Editing an antibody Fv against a cytoplasmic protein from Eubacteriales

Target, a Eubacteriales cytoplasmic protein or one domain of it: MKIKDLLPIGSIVRLQNGQKRLMITGVLQSKEDELDKQYDYLGILYPEGHIGGDFQYLFNHEDIDEIVFRGYEDQERQVFLNKLVGLYHQ

Starting Fv, with heavy (HC) and light (LC) chains each numbered sequentially: VH: EVQLLESGGGLVQPGGSLRLSCAASGFILDIFSMSWVRQAPGKGLEWVSTISYDGKTPYDAESVKGRFTISRDNSKNTLYLQMNSLRAEDTAVYYCAKDTDIDGAHRLSNDADPWGQGTLVTVSS VL: QSALTQPRSVSGSPGQSVTISCTGTRSDLGSRASLSWYQQHPGKAPKVIIYDASFRPSGVPDRFSGSKSGNTASLTISGLQAEDEADYYCSAYTRNIRLFGGGTKVTVL

A model of the two together, with the target as the first chain:
């Protein structure tokens, strides 16, 4: 998965075999106890939004079955992605 | 505190019917898939059925397909299992469990998912 | 017939470590599966002691640890105590089904 191909935050997705939708709220995230294992995305429940720390989900781009809505993109986001490419050499 | 309470078990003859209920408290049921799991006396745990968060899509073990119907009423925060054409091998303690309708994802939280204490179903002449 | 394979029994003396293996297919125990371990004492409901392969719920002693690599998961009980004598089940949730191993009886000698 290349960093340039990450979905923007605010994207709404549905994962393979699942029916509940998620909204992407973060990228390139790890669990606190497994810092050497990185996931492409952090998501929260749609439409509920942030309803507590217990309802945050880590997943990868290959887990996505449907992109229901692609989030907002602009130049500021592109600058952010370029910084990530530099940090992760991808 | 998150709690699940199963009820509706009892003694029933082969070929009979029984309806189990699972009352949920301390969490909103309608964002999770929910499952029934059973354990026959002296045996291991066996998955029975799962229903999607919105109640529209059931998944059944082959051993119960066509005989058992899982359902939910999200307005009452309650899960059901309608058991028809009961057989002796259906004798078990039945547990309800919270599962996920988000397959392949990993929760960030370290909280345990709840199980109930179970309800006993005995199918005997 | 269990979808996940566990040893039937393991034993150890107090203070020793025991390890319970759990194996399955890639579709059952691969990267998309949510792996849990349950402890069950006689006459009691199962209790979650490990979820998502390696996390302990609040109140579970740190002598219980879990790991998963490829299609194999392990539960290790270190510093074995008499109260650890119970049945242990691995479980995998994926594809809208909850699979179980056949269970392992842990005996404390």
């Amino acid at each position: 998965m290349k960093i340039k191909d990450l979905l923007p935050i605010g994207s709404i997705v549905r994962l393979q075999n699942g029916q509940k939708r998620l909204m992407i709220t973060g990228v390139l995230q790890s669990k606190e106890d497994e810092l050497d294992k990185q996931y492409d995305y952090l998501g929260i429940l749609y439409p509920e939004g942030h309803i507590g720390g217990d309802f945050q989900y880590l997943f990868n781009h290959e887990d996505i079955d449907e992109i229901v809505f692609r989030g907002y993109e602009d130049q500021e986001r592109q600058v952010f992605l370029n910084k990530l490419v530099g940090l992760y050499h991808q | 505190e998150v709690q699940l309470l199963e009820s509706g078990g009892g003694l029933v003859q082969p070929g009979g019917s029984l309806r189990l209920s699972c009352a949920a408290s301390g969490f909103i049921l309608d964002i999770f898939s929910m499952s029934w799991v059973r354990q026959a006396p002296g045996k291991g745990l066996e998955w029975v059925s799962t229903i999607s968060y919105d109640g529209k899509t059931p998944y059944d073990a082959e051993s119960v397909k066509g005989r058992f119907t899982i359902s939910r009423d999200n307005s009452k925060n309650t899960l059901y299992l309608q058991m028809n054409s009961l057989r002796a091998e259906d004798t078990a303690v039945y547990y309800c469990a919270k599962d996920t309708d988000i397959d392949g994802a990993h929760r960030l939280s370290n909280d345990a998912d709840p199980w109930g204490q179970g309800t006993l179903v005995t199918v005997s002449s | 017939q269990s979808a996940l394979t566990q040893p039937r029994s393991v034993s150890g003396s107090p203070g020793q470590s025991v390890t319970i293996s759990c194996t399955g297919t890639r579709s059952d125990l691969g990267s998309r599966a949510s792996l849990s371990w349950y402890q069950q004492h006689p006459g009691k409901a199962p209790k979650v002691i490990i979820y998502d392969a390696s996390f302990r719920p609040s109140g579970v002693p740190d002598r219980f640890s879990g790991s998963k690599s490829g299609n194999t998961a392990s539960l290790t009980i270190s510093g074995l105590q008499a109260e650890d004598e119970a049945d242990y089940y691995c479980s995998a949730y994926t594809r809208n089904i909850r699979l179980f191993g056949g269970g392992t009886k842990v005996t404390v000698l």

Nobody has measured binding here, so every structure and outcome below is a computed prediction.

1. In CDR-H1, HC I31 rests against target L45, E48 and F55. Could you tell me whether I to V at position 31 improves affinity?

Prediction: Yes, affinity improves. Valine keeps L45 and E48 but lets go of F55. The smaller branched side chain may fit more easily, though the contacts alone do not explain the gain. This variant becomes the parent sequence.

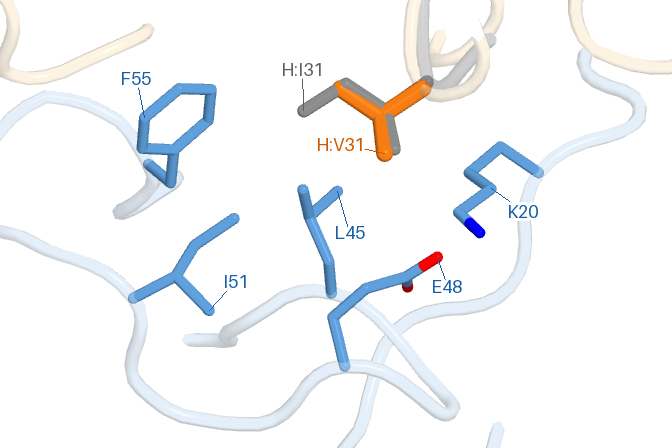
HC I to V at position 31 near target L45, E48 and F55, with the old side chain gray, the new one orange and target residues blue. The close-ups each come from a single predicted structure, whose polar contacts are dashed; the discussion ignores those that don't recur across predictions.

2. In CDR-H3, HC H106 touches target Y39 and pairs backbones with L58, while HC R107 hydrogen-bonds to target K31 and D54 and lies against Y57. In CDR-L2, LC F55 contacts target K31, D33 and E34. With HC H to Y at position 106, HC R to Y at position 107 and LC F to N at position 55, would binding get stronger?

Prediction: No, it would weaken. The L58 and Y57 contacts survive, but Y39 and both hydrogen bonds from HC 107 are lost, and the asparagine only grazes target K31. These losses probably add up.

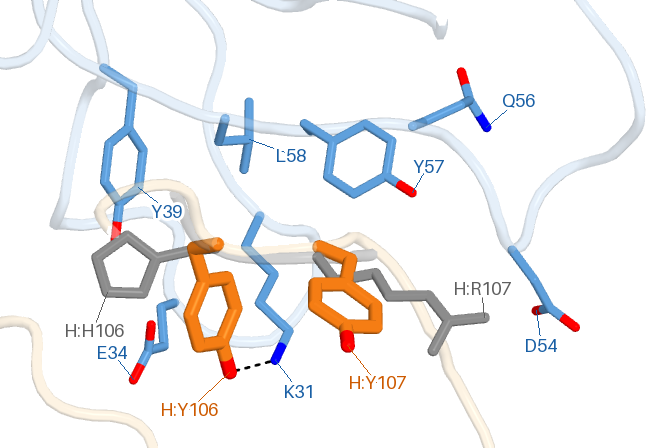
HC H to Y at position 106 and R to Y at position 107, with target Y39, D54, Y57 and L58.

3. LC F55 lies against target K31, D33 and E34. What verdict would you give LC F to H at position 55 alone?

Prediction: Neutral; binding is flat. Histidine hydrogen-bonds to target D33, which may just offset the lost packing. The parent sequence stays.

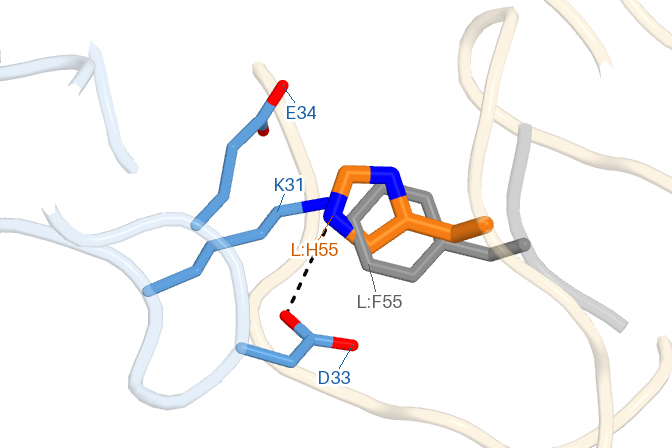
LC F to H at position 55, with target K31, D33 and E34.

4. HC V31 touches target L45 and E48, HC Y59 in CDR-H2 hydrogen-bonds to target Q19, and HC D103 in CDR-H3 to target N17. Is the variant with HC V to N at position 31, Y to A at position 59 and D to L at position 103 an improvement?

Prediction: No, a regression. Asparagine keeps only L45, alanine loses Q19, and leucine touches N17 without bonding. Removing partners for two target amides plausibly hurts, although no edit is isolated.

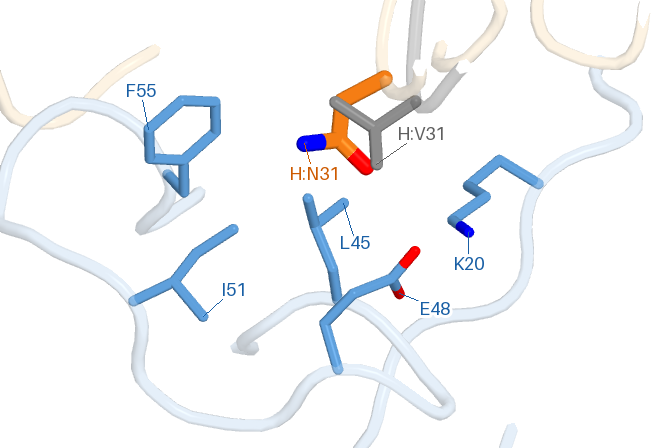
HC V to N at position 31, with target L45, E48 and F55.

5. HC V31 contacts target L45 and E48; in CDR-H3, HC G104 skims target D63 and HC D111 sits near the like-charged target D54. Do HC V to L at position 31, G to R at position 104 and D to T at position 111 improve affinity?

Prediction: No, affinity drops. Leucine trades L45 for I51 and F55, arginine forms a salt bridge with D63, and threonine hydrogen-bonds to D54. Elsewhere, HC I102 loses target L15, and hydrogen bonds from HC R107 and LC R32 disappear. The added bulk may unsettle neighbouring contacts.

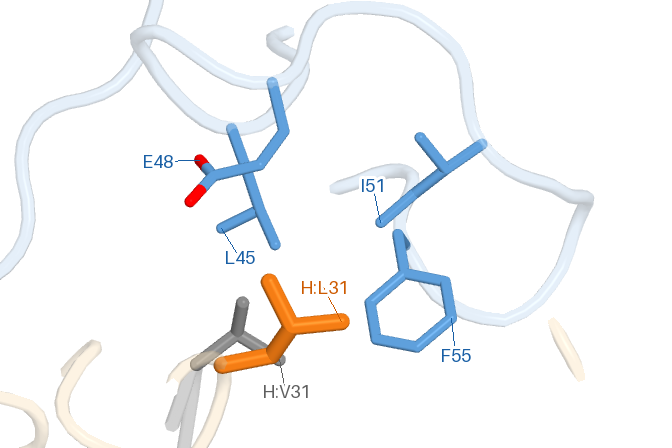
HC V to L at position 31, with target L45, E48, I51 and F55.

6. LC S54, in CDR-L2, only brushes target E34. If the binder carried LC S to G at position 54, would binding get stronger?

Prediction: No, it would stay about the same. Glycine makes no lasting contact, so the serine probably contributes little. The edit is not kept.

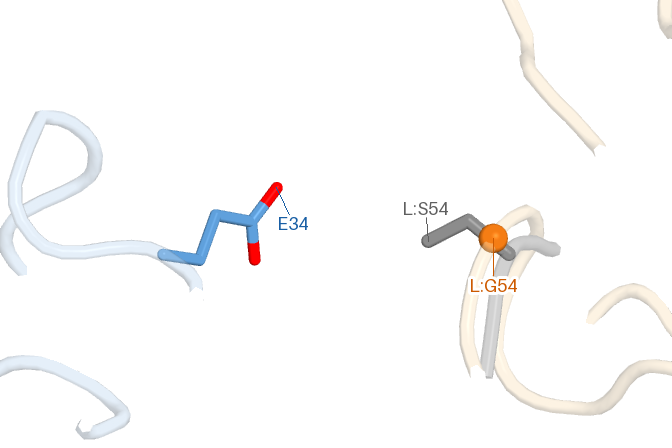
LC S to G at position 54, with target E34.

7. HC D111 faces the negative charge of target D54, and LC F55 contacts target K31, D33 and E34. What is the verdict on HC D to T at position 111 with LC F to H at position 55?

Prediction: Neutral; binding is flat. Threonine hydrogen-bonds to D54, and histidine to K31 and D33. HC R107 loses its bond to the target D54 backbone, perhaps cancelling the benefit. The parent sequence stays.

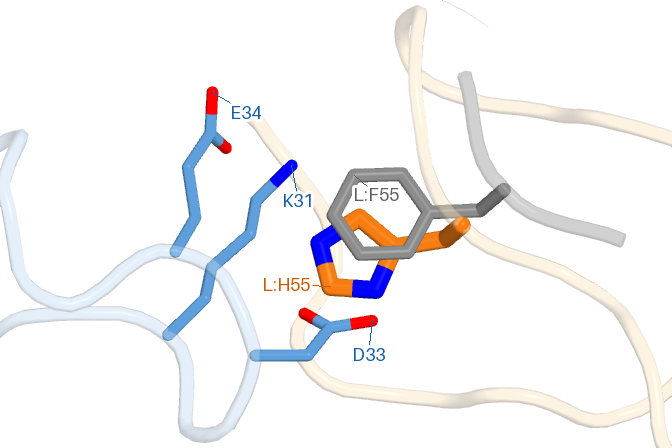
LC F to H at position 55, with target K31, D33 and E34.

8. In CDR-L3, LC R95 leans on target N17. Does LC R to K at position 95 improve binding?

Prediction: No; binding is neither better nor worse. Lysine keeps both the positive charge and the N17 contact, so the two seem interchangeable here. The edit is set aside.

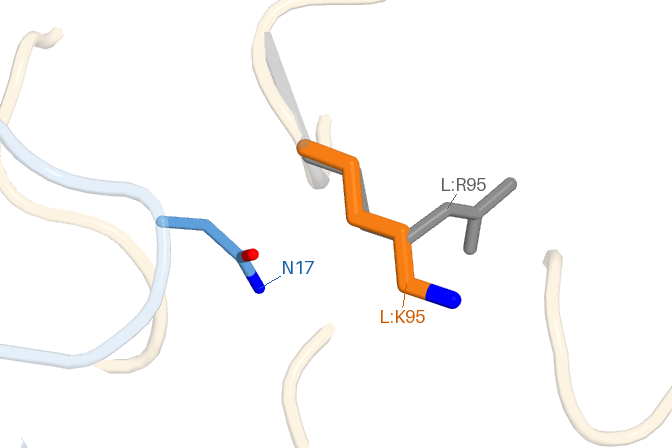
LC R to K at position 95, with target N17.

9. In CDR-H3, HC I102 nestles among target L15, K20, L22 and Y57. HC D103 hydrogen-bonds to target N17, which LC R95 also touches. Do HC I to V at position 102, HC D to M at position 103 and LC R to K at position 95 improve affinity?

Prediction: No, affinity drops. Valine loses L15, methionine touches N17 without bonding, and lysine hardly reaches it. HC D101 also loses part of its hold on target Q19. As in variant 4, a nonpolar residue at HC 103 is a suspect, but an unproven one.

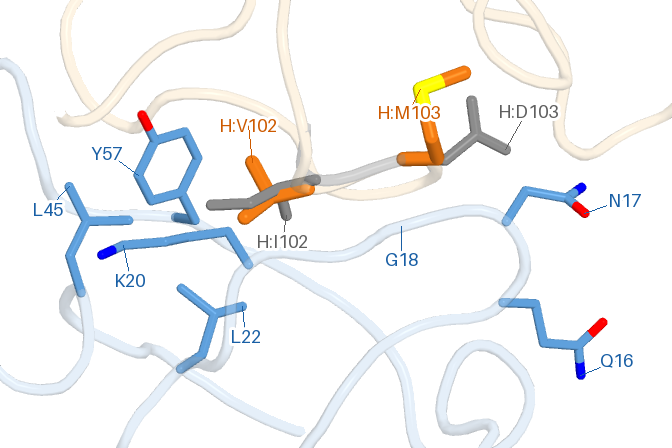
HC I to V at position 102 and D to M at position 103, with target N17, K20, L22 and Y57.

10. HC I102 contacts target L15, K20, L22 and Y57, HC D111 is near target D54, and LC F55 meets target K31, D33 and E34. With HC I to V at position 102, HC D to T at position 111 and LC F to H at position 55, would binding get stronger?

Prediction: Yes, it would. Valine keeps all but L15, threonine bonds to D54, and histidine to K31 and D33. Only the valine separates this from variant 7, so it tips the balance in this setting, perhaps by letting the loop settle more easily. All three edits enter the parent sequence.

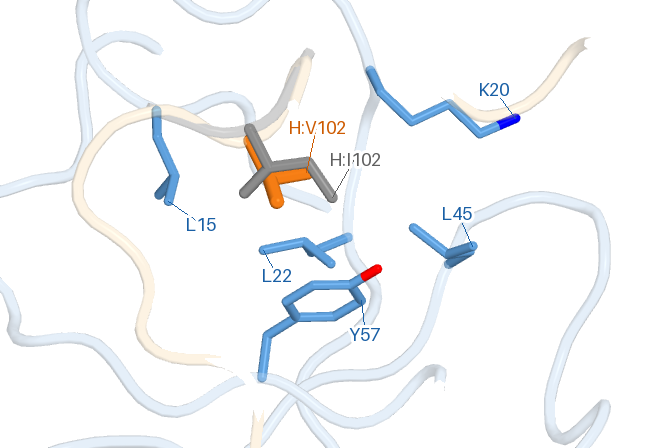
HC I to V at position 102, with target L15, K20, L22 and Y57.

11. In CDR-H3, HC D101 pairs backbones with target Q19 and K20, and HC S109 hydrogen-bonds to target D54. What verdict would you give HC D to N at position 101 with S to A at position 109?

Prediction: Unfavourable; binding goes down. Asparagine makes no stable contact, and alanine touches D54 without bonding. The aspartate's charge may help position the loop beside K20, but the missing serine hydroxyl could matter too.

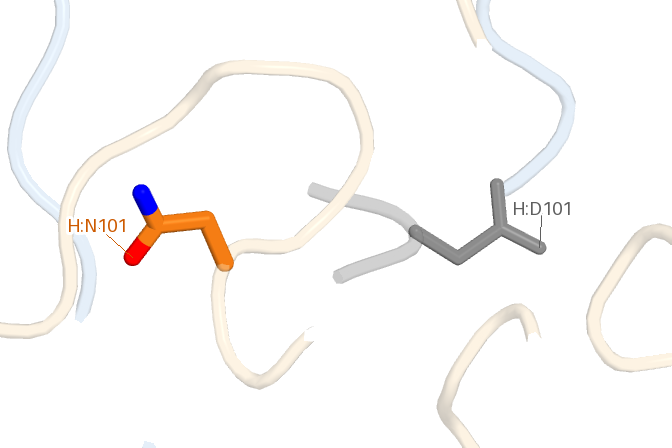
HC D to N at position 101, with the old binder laid onto the new pose and no target residue near enough to draw.

12. HC F32 in CDR-H1 touches target F55, HC Y53 in CDR-H2 lies against target Q19 and K20, and HC D101 bonds to their backbone. Is the variant with HC F to I at position 32, Y to F at position 53 and D to K at position 101 an improvement?

Prediction: No, a regression. The first two keep their partners, but lysine loses the target, and HC V102 slips off K20 and L22. Placing a positive charge near target K20 is a likely cause.

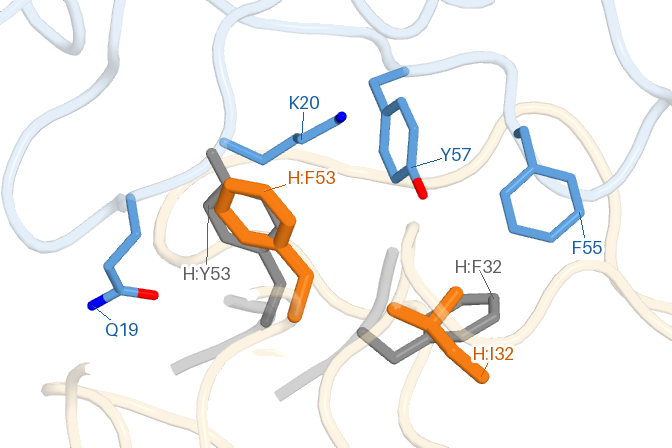
HC F to I at position 32 and Y to F at position 53, with target Q19, K20 and F55.

13. HC F32 rests on target F55, and LC R95 now only grazes target N17. Do HC F to M at position 32 and LC R to K at position 95 improve affinity?

Prediction: Yes, affinity improves. Methionine keeps F55 and lysine settles against N17, while HC V102, D103 and R107 regain contacts with target L15, N17 and D54 respectively. Flexible methionine may ease the fit, though it is never tried alone. Both edits join the parent sequence.

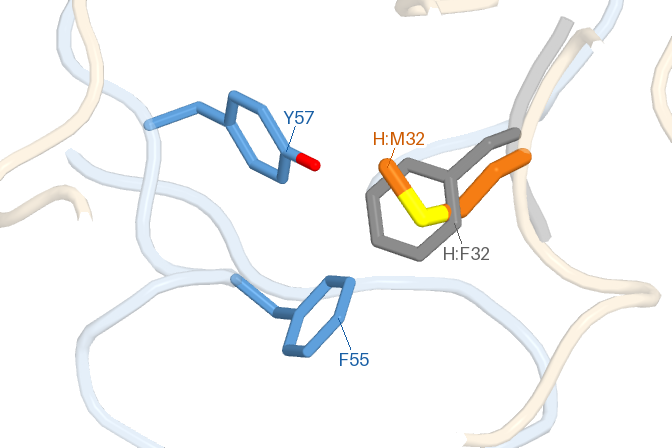
HC F to M at position 32, with target F55 and Y57.

14. HC Y53 lies against target Q19 and K20, HC G104 skims target D63, and LC S34 in CDR-L1 has no lasting target contact. With HC Y to W at position 53, HC G to A at position 104 and LC S to G at position 34, would binding get stronger?

Prediction: No, it would weaken sharply. Tryptophan keeps both partners and the other two make no stable contact, while HC S52 and D101 lose contacts with target Q19. The larger ring may crowd that spot, or CDR-H3 may need glycine's flexibility.

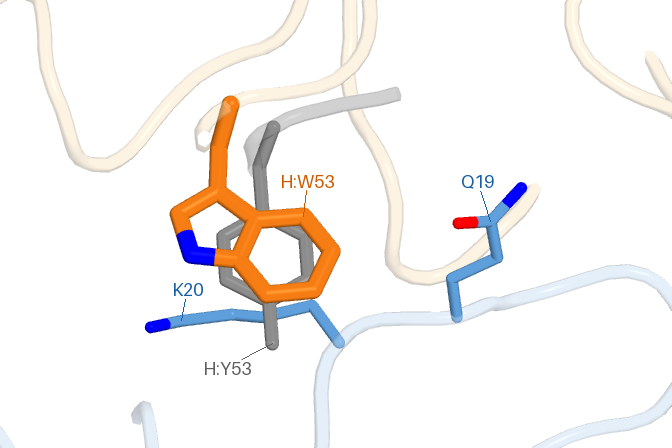
HC Y to W at position 53, with target Q19 and K20.

15. In CDR-L1, LC R32 forms a salt bridge with target D63 and hydrogen-bonds to the target Q16 backbone. What is the verdict on LC R to N at position 32?

Prediction: Strongly unfavourable; binding falls a long way. Asparagine only brushes D63, and HC D103 loses its bond to target N17. Arginine's reach and charge appear to secure this edge of the interface.

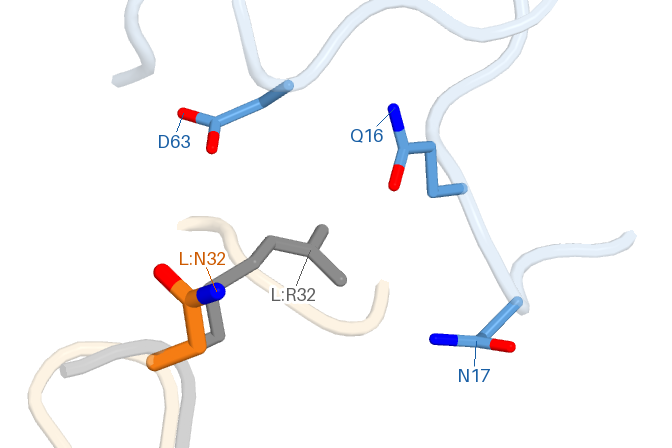
LC R to N at position 32, with target Q16, N17 and D63.

The best design is variant 13, predicted to bind far better than the start. It carries HC V31, M32, V102 and T111, and LC H55 and K95.

Final sequence: VH: EVQLLESGGGLVQPGGSLRLSCAASGFILDVMSMSWVRQAPGKGLEWVSTISYDGKTPYDAESVKGRFTISRDNSKNTLYLQMNSLRAEDTAVYYCAKDTDVDGAHRLSNTADPWGQGTLVTVSS VL: QSALTQPRSVSGSPGQSVTISCTGTRSDLGSRASLSWYQQHPGKAPKVIIYDASHRPSGVPDRFSGSKSGNTASLTISGLQAEDEADYYCSAYTKNIRLFGGGTKVTVL

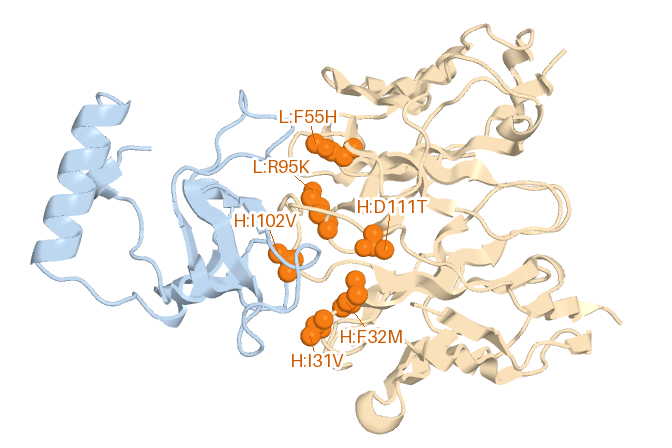
The whole final complex, with the target pale blue, the binder pale orange and side chains that differ from the start as orange spheres.

What does this target want from a binder?

The predictions favor a CDR-H3 that pairs backbones with target Q19 and K20 through HC D101, and with target Q56 and L58 through HC L108 and H106. They favor modest hydrophobic side chains: HC V31 and M32 near target F55, and HC V102 among target L15, L22 and Y57.

On the polar surface, they favor the long, positive LC R32 at target D63, and hydrogen-bonding partners elsewhere: HC Y59 for target Q19, HC D103 for N17, HC R107, S109 and T111 for D54, and LC H55 for K31, D33 and E34. The threonine and histidine help only in combination with HC V102, if at all.

The clearest edit to avoid is a short, neutral replacement for LC R32. Replacing HC D101 or G104, making HC 103 nonpolar and enlarging HC Y53 also accompany weaker predicted binding, though always alongside other edits.